A helical minibinder against a RelE/ParE family toxin

The starting design is an 88-residue minibinder that lays its third and fourth helices across strands and a loop of its target, a type II toxin-antitoxin system RelE/ParE family toxin from a Poribacteria bacterium. All structures here are computed models, so every effect on binding is a prediction, not a measurement.

Target: MYELILTRNAERDLQRLDAKIQRQVRSKLERLCENCDEYPHQALKGPYKGKFKLPCGNYRAIYTYDKRTRTVEVTRIQHRSSVYERT

Starting design: SSPIERFFAAAVAAVARGASDDEIRAVFVRAVREGLSPPELAARIRAGLREVKRSERASDRDYEQVVRVYRFFARNWDELDALHRRLQ

Structure prediction before any mutation:
């Protein structure tokens, strides 16, 4: 099981969300950490190159993972309209 | 206490006091020279992250210190792994 790290920015992003949405995001992140080796990670491009997105309803958690340390690090949680979509 | 617990305590303490990168690296290098593998160090750091996330007494500062230990470790993985392999 991978261990979850929230950056300071990601923590603030999460705290701004309604409580119901916070629970949904935390639940999705927990599942990602449980299944990270098998998860079909969706790569981002442009300014988020090297990072991945986790869809959480209308929000996206932007993250990296490291198989050596078995960690998932979330850097931002943003509304899907604000995320630069890869093409 | 065990070598792995001494490692983790020393790493957190070094980060907490604002030790130089060289001082923090020395904590990790010593742990590897004492026979701890990079995967063992990673496992202990993950446990530390769990502990500070679950503790009602842990502050945001406690969490940030363990995250800094993790980031230092991740940045230095290749050097520590190479050292570990040489000592086998």
């Amino acid at each position: 099981m991978y261990e979850l790290i929230l950056t300071r920015n990601a923590e603030r992003d999460l705290q701004r969300l309604d409580a119901k949405i916070q629970r949904q995001v935390r639940s999705k992140l927990e599942r990602l950490c449980e299944n990270c080796d098998e998860y079909p990670h969706q790569a981002l491009k442009g300014p988020y190159k090297g990072k991945f997105k986790l869809p959480c309803g209308n929000y996206r958690a932007i993250y990296t993972y490291d198989k050596r340390t078995r960690t998932v690090e979330v850097t931002r949680i943003q509304h899907r309209s604000s995320v630069y979509e890869r093409t | 206490s065990s070598p792995i617990e001494r490692f983790f305590a020393a790493a957190v303490a070094a980060v907490a006091r604002g030790a130089s990168d060289d001082e923090i690296r020395a904590v990790f290098v010593r742990a590897v020279r004492e026979g701890l593998s990079p995967p063992e160090l990673a496992a202990r750091i993950r446990a530390g992250l769990r502990e500070v996330k679950r503790s009602e007494r842990a502050s945001d500062r406690d969490y940030e210190q363990v995250v800094r230990v993790y980031r230092f470790f991740a940045r230095n993985w290749d050097e520590l792994d190479a050292l570990h392999r040489r000592l086998q």

On the binder's third helix, Arg46, Leu49, Arg50 and Lys53 gather around target Glu3. From the fourth helix, Val67 and Tyr70 cover target Ile5, Arg71 pairs with target Glu73, and Phe73, Ala74, Trp77 and Asp78 meet the target loop at Arg68 and Thr69. Each substitution is made in the binder, on the running best, and is judged against that design.

The first trial is Asp60Trp, at a fourth-helix aspartate that makes no consistent contact with the target. The variant ranks far worse, and the model cannot place it reliably. A bulky ring may be hard to accommodate as this design sits, though the contacts do not show why.

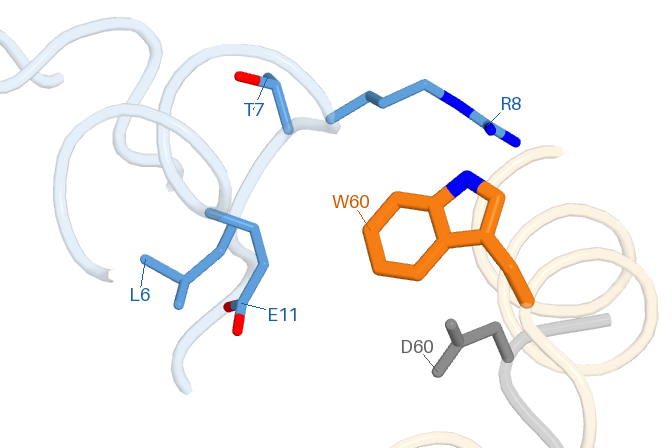
Asp60Trp near target Thr7, Arg8 and Glu11, with the old side chain gray, the new one orange and target residues blue. Each close-up shows one of several predicted models, with close polar atoms joined by dashes; the description keeps to bonds found in a majority of the models.

Tyr70Trp enlarges a residue that lies against target Ile5, Thr69 and Thr71 and hydrogen-bonds to Thr71. Predicted binding is much weaker, with no dependable arrangement of the two chains. The indole is probably too large for this spot.

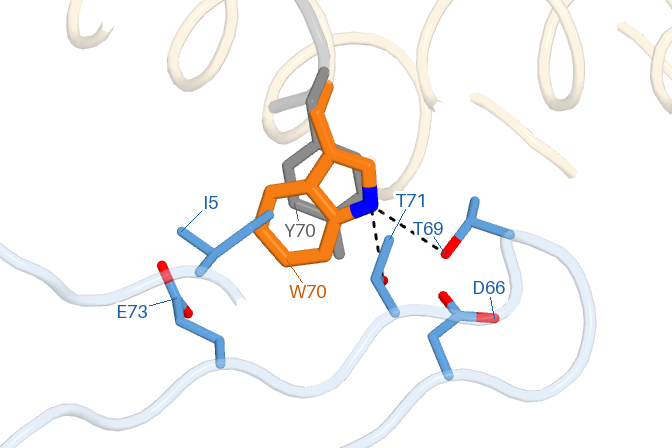
Tyr70Trp with target Ile5, Thr69 and Thr71.

Tyr70Arg trades the same ring and hydroxyl for a long, charged side chain. This is expected to reduce affinity sharply. The docking becomes uncertain, plausibly because a charge is poorly suited to a surface formed by isoleucine and threonines.

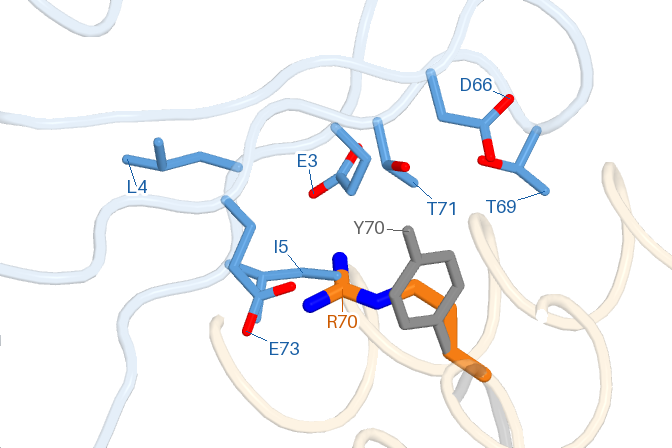
Tyr70Arg overlaid on the earlier design's pose, beside target Ile5, Thr69 and Thr71.

Ala74Tyr sits one turn along, where the alanine's backbone hydrogen-bonds to target Arg68. The design ranks far worse and has no well-defined binding mode. That bond needs no side chain, so a small residue may simply let the helix approach the loop.

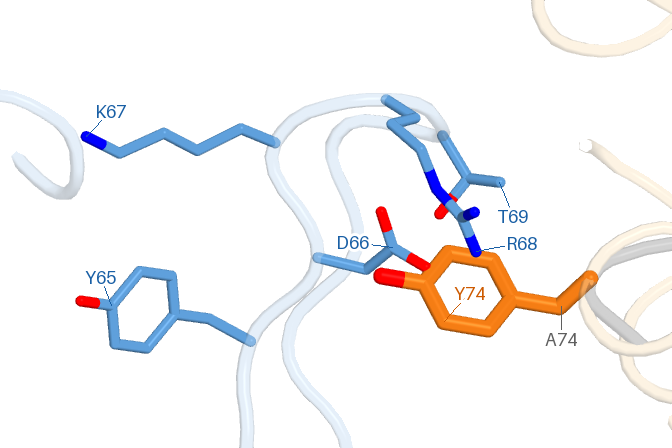
Ala74Tyr overlaid on the earlier design's pose, near target Asp66, Arg68 and Thr69.

Tyr70Ile puts a branched aliphatic residue in place of the tyrosine that touches target Ile5, Thr69 and Thr71. Predicted binding is greatly improved, and this becomes the running best. Ile70 still rests on both threonines, but gives up the hydrogen bond and the Ile5 contact. A compact nonpolar group apparently fits well enough to outweigh those losses.

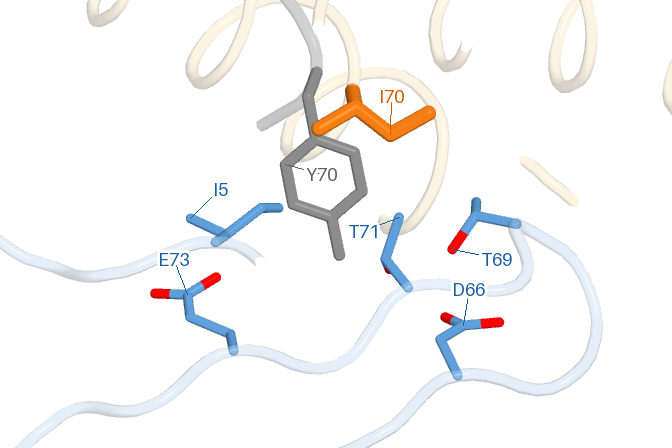
Tyr70Ile among target Ile5, Thr69 and Thr71.

Arg46Lys alters a third-helix arginine that leans on target Glu3 and Arg70, close to the latter's like charge, and hydrogen-bonds to the backbone of target Thr69. The variant ranks far worse. Lysine keeps the backbone bond and the Glu3 contact, but touches target Thr71 instead of Arg70. Positive charge alone seems insufficient, and the broad guanidinium group may pack better.

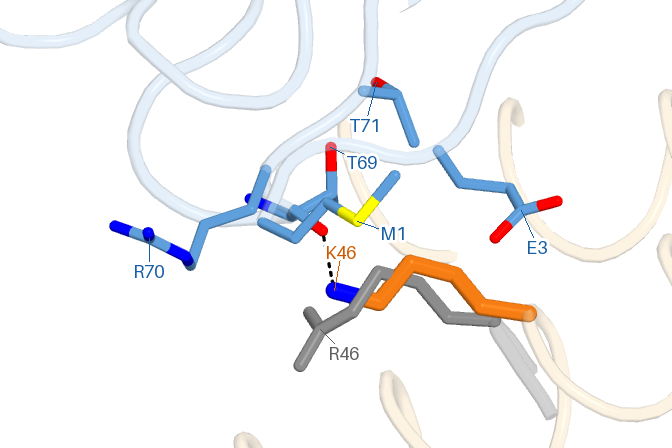
Arg46Lys with target Glu3, Thr69, Arg70 and Thr71.

Arg71Trp replaces the fourth-helix arginine that forms a salt bridge with target Glu73. Predicted binding is greatly reduced, and no convincing complex emerges. The likely cost is the ion pair, perhaps compounded by the ring's bulk.

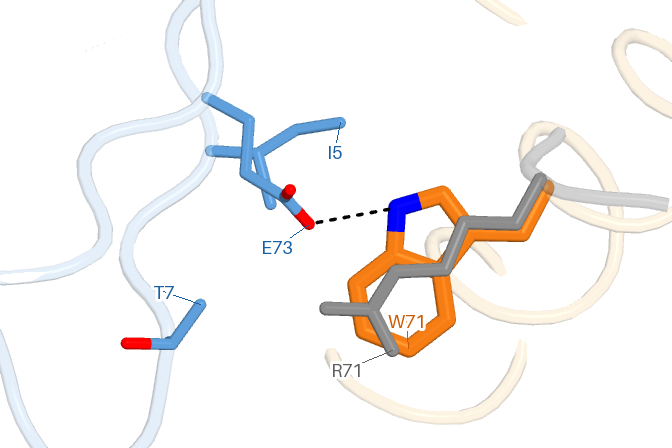
Arg71Trp near target Ile5, Thr7 and Glu73.

Asp60Trp is now made on the Ile70 design, where the aspartate again has no regular partner. This time predicted binding is stronger, and the substitution is carried forward. Trp60 lies against target Thr7, Arg8 and Glu11, extending the interface to the start of a target helix. The two backgrounds differ only at binder position 70, which suggests that isoleucine lets the helix sit in a way the tryptophan can use.

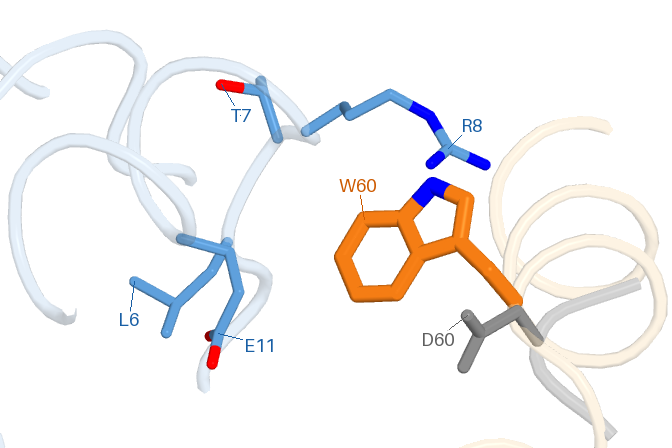
Asp60Trp beside target Thr7, Arg8 and Glu11.

Asp78Asn removes the charge from a fourth-helix residue that only grazes target Arg68 in the running best. Predicted binding is essentially unchanged, so Asp78 stays. Asparagine makes the same marginal contact, suggesting that this charge contributes little.

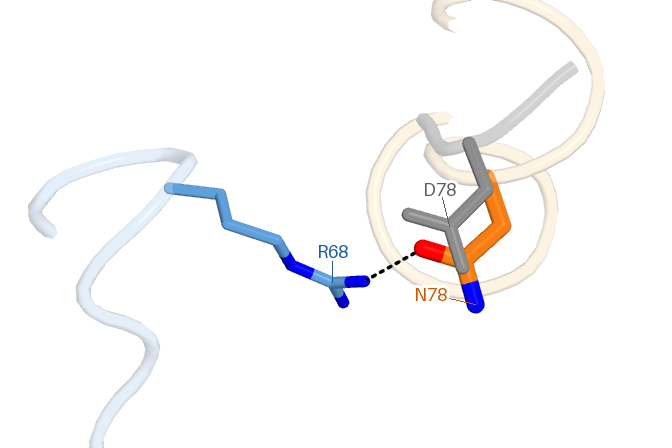
Asp78Asn next to target Arg68.

Ile70Asn places a polar side chain of similar size where isoleucine rests on target Thr69 and Thr71. It ranks far worse, leaving the binder's placement in doubt. Compactness is evidently not enough, and the position probably needs nonpolar surface against the threonines as well.

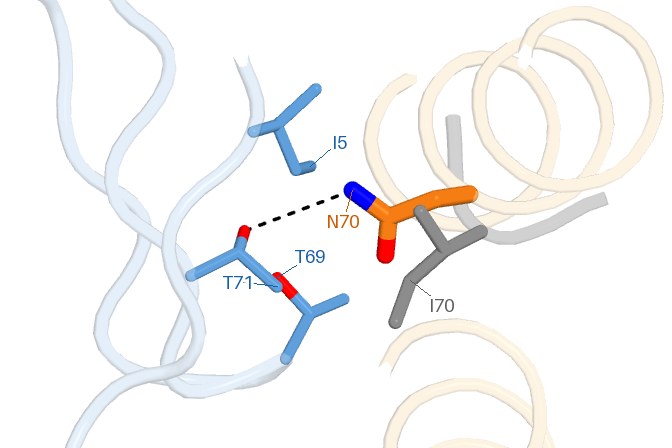
Ile70Asn with target Ile5, Thr69 and Thr71.

Tyr63Ile changes the fourth-helix tyrosine that hydrogen-bonds to the backbone of target Leu6. Much weaker binding is predicted. Isoleucine makes no lasting contact with the target, presumably because it has neither the reach nor the hydroxyl to engage that strand.

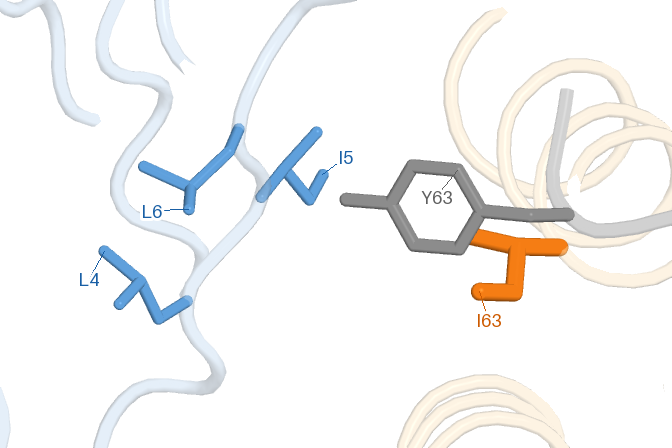
Tyr63Ile alongside target Leu4, Ile5 and Leu6.

Arg46Glu reverses the charge of the residue touching target Glu3, Arg70 and the Thr69 backbone. The substitution is expected to reduce affinity greatly, and the model finds no reliable docking. Repulsion from target Glu3 probably adds to the loss of arginine's contacts.

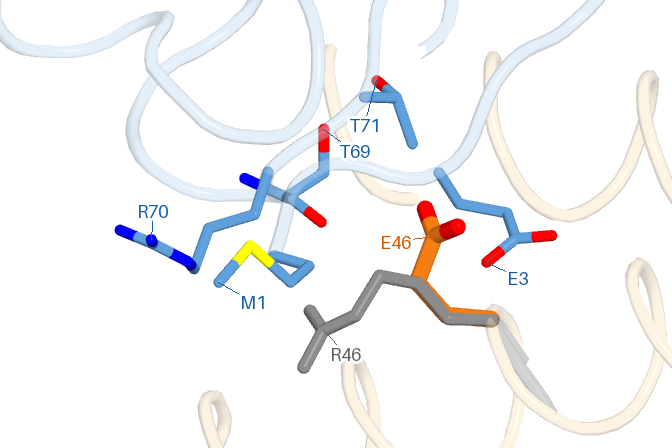
Arg46Glu overlaid on the earlier design's pose, near target Glu3, Thr69 and Arg70.

Lys53Phe swaps out a third-helix lysine that forms a salt bridge with target Glu3 and a hydrogen bond to the backbone of target Leu4. The result ranks far worse, with a poorly determined complex. A phenyl ring can supply neither polar interaction, which likely explains the drop.

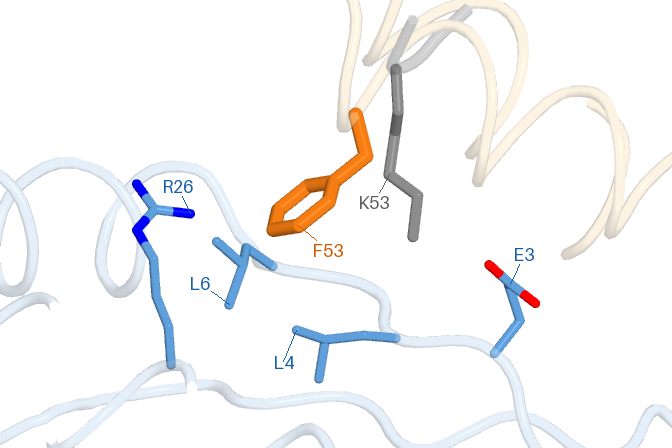
Lys53Phe with target Glu3, Leu4 and Leu6.

Phe73Leu trims a fourth-helix residue that sits against target Thr69. Predicted binding is improved, and Leu73 joins the running best. Leucine keeps that contact, and binder Trp77 now reaches Thr69 too. The smaller side chain may leave room for the tryptophan to settle onto the loop.

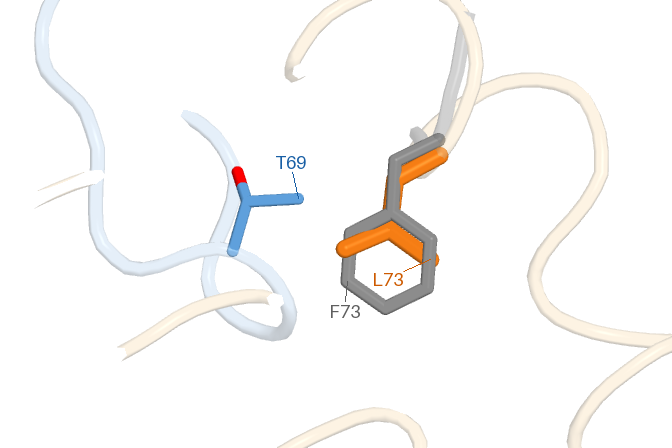
Phe73Leu beside target Thr69.

Arg46Glu returns on the Leu73 design, where arginine still meets target Glu3, Arg70 and the Thr69 backbone. Again the variant ranks far worse. Glu46 lies against the like charge of target Glu3, binder Arg50 loses its salt bridge to that residue, and binder Ile70 leaves target Thr71. The repulsion appears to disturb the contacts of both helices.

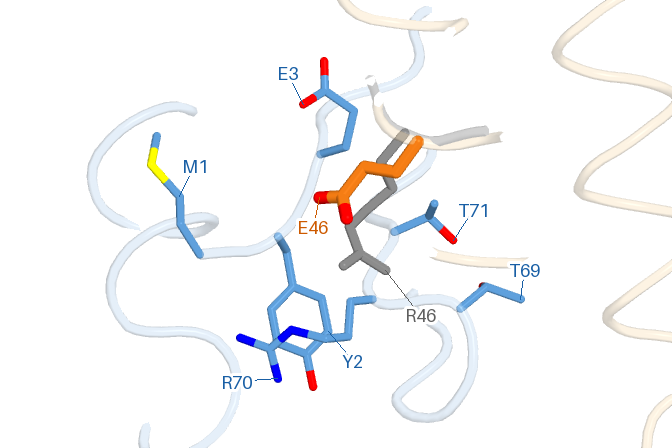
Arg46Glu with target Glu3, Thr69, Arg70 and Thr71.

Trp77Glu exchanges the ring covering target Arg68 and Thr69 for an acidic side chain. Predicted binding falls steeply, and no trustworthy placement remains. Glutamate could in principle pair with the arginine, but broad packing over the loop seems to matter more.

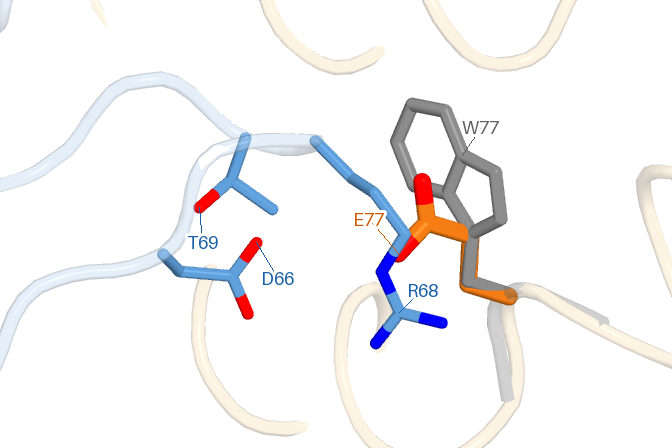
Trp77Glu overlaid on the earlier design's pose, near target Arg68 and Thr69.

Arg46Asp introduces a short acid where arginine spans target Glu3, Arg70 and the Thr69 backbone. Predicted binding is far weaker, and the docking is unresolved. Aspartate probably lacks the reach for those contacts while also bringing negative charge toward Glu3.

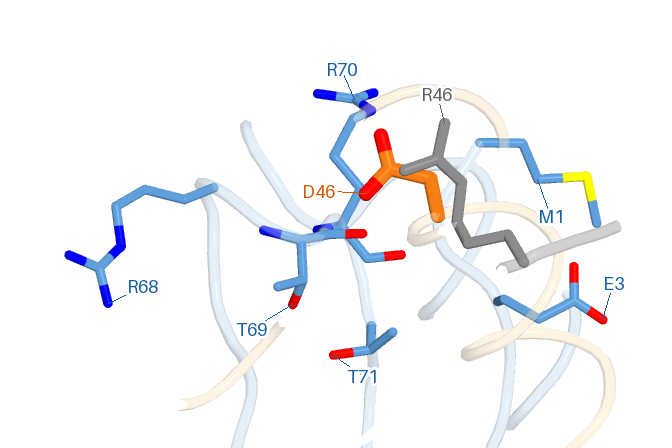
Arg46Asp overlaid on the earlier design's pose, beside target Glu3, Thr69 and Arg70.

The best design overall is Asp60Trp/Tyr70Ile/Phe73Leu, which ranks far better than the start and has a confidently predicted interface. Its model also shows a salt bridge from binder Glu64 to target Arg8.

Final design: SSPIERFFAAAVAAVARGASDDEIRAVFVRAVREGLSPPELAARIRAGLREVKRSERASWRDYEQVVRVIRFLARNWDELDALHRRLQ

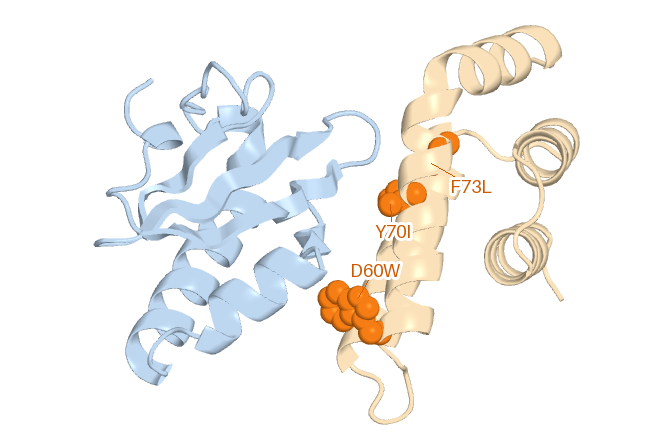
The final complex, with the target pale blue, the binder pale orange and the Asp60Trp/Tyr70Ile/Phe73Leu side chains as orange spheres.

Against this target, the predictions favor a basic cluster around target Glu3, made of binder Arg46, Arg50 and Lys53, with arginine in particular at 46. They also favor binder Tyr63 reaching the target Leu6 backbone and binder Arg71 pairing with target Glu73. Binder Leu49 and Val67 cover target Ile5, although they, like Arg50, are not varied here.

Along target Arg68 to Thr71, the preferred binder has a compact nonpolar isoleucine at 70, leucine over phenylalanine at 73, a small residue at 74 and tryptophan at 77, while the charge at 78 matters little. Tryptophan at binder position 60 adds a patch on target Thr7, Arg8 and Glu11, favored with Ile70 but not with Tyr70. The predictions argue against lysine or acids at binder position 46, bulky or polar replacements at 70, a large ring at 74, an acid at 77, and hydrophobic substitutes for the polar contacts at 53, 63 and 71.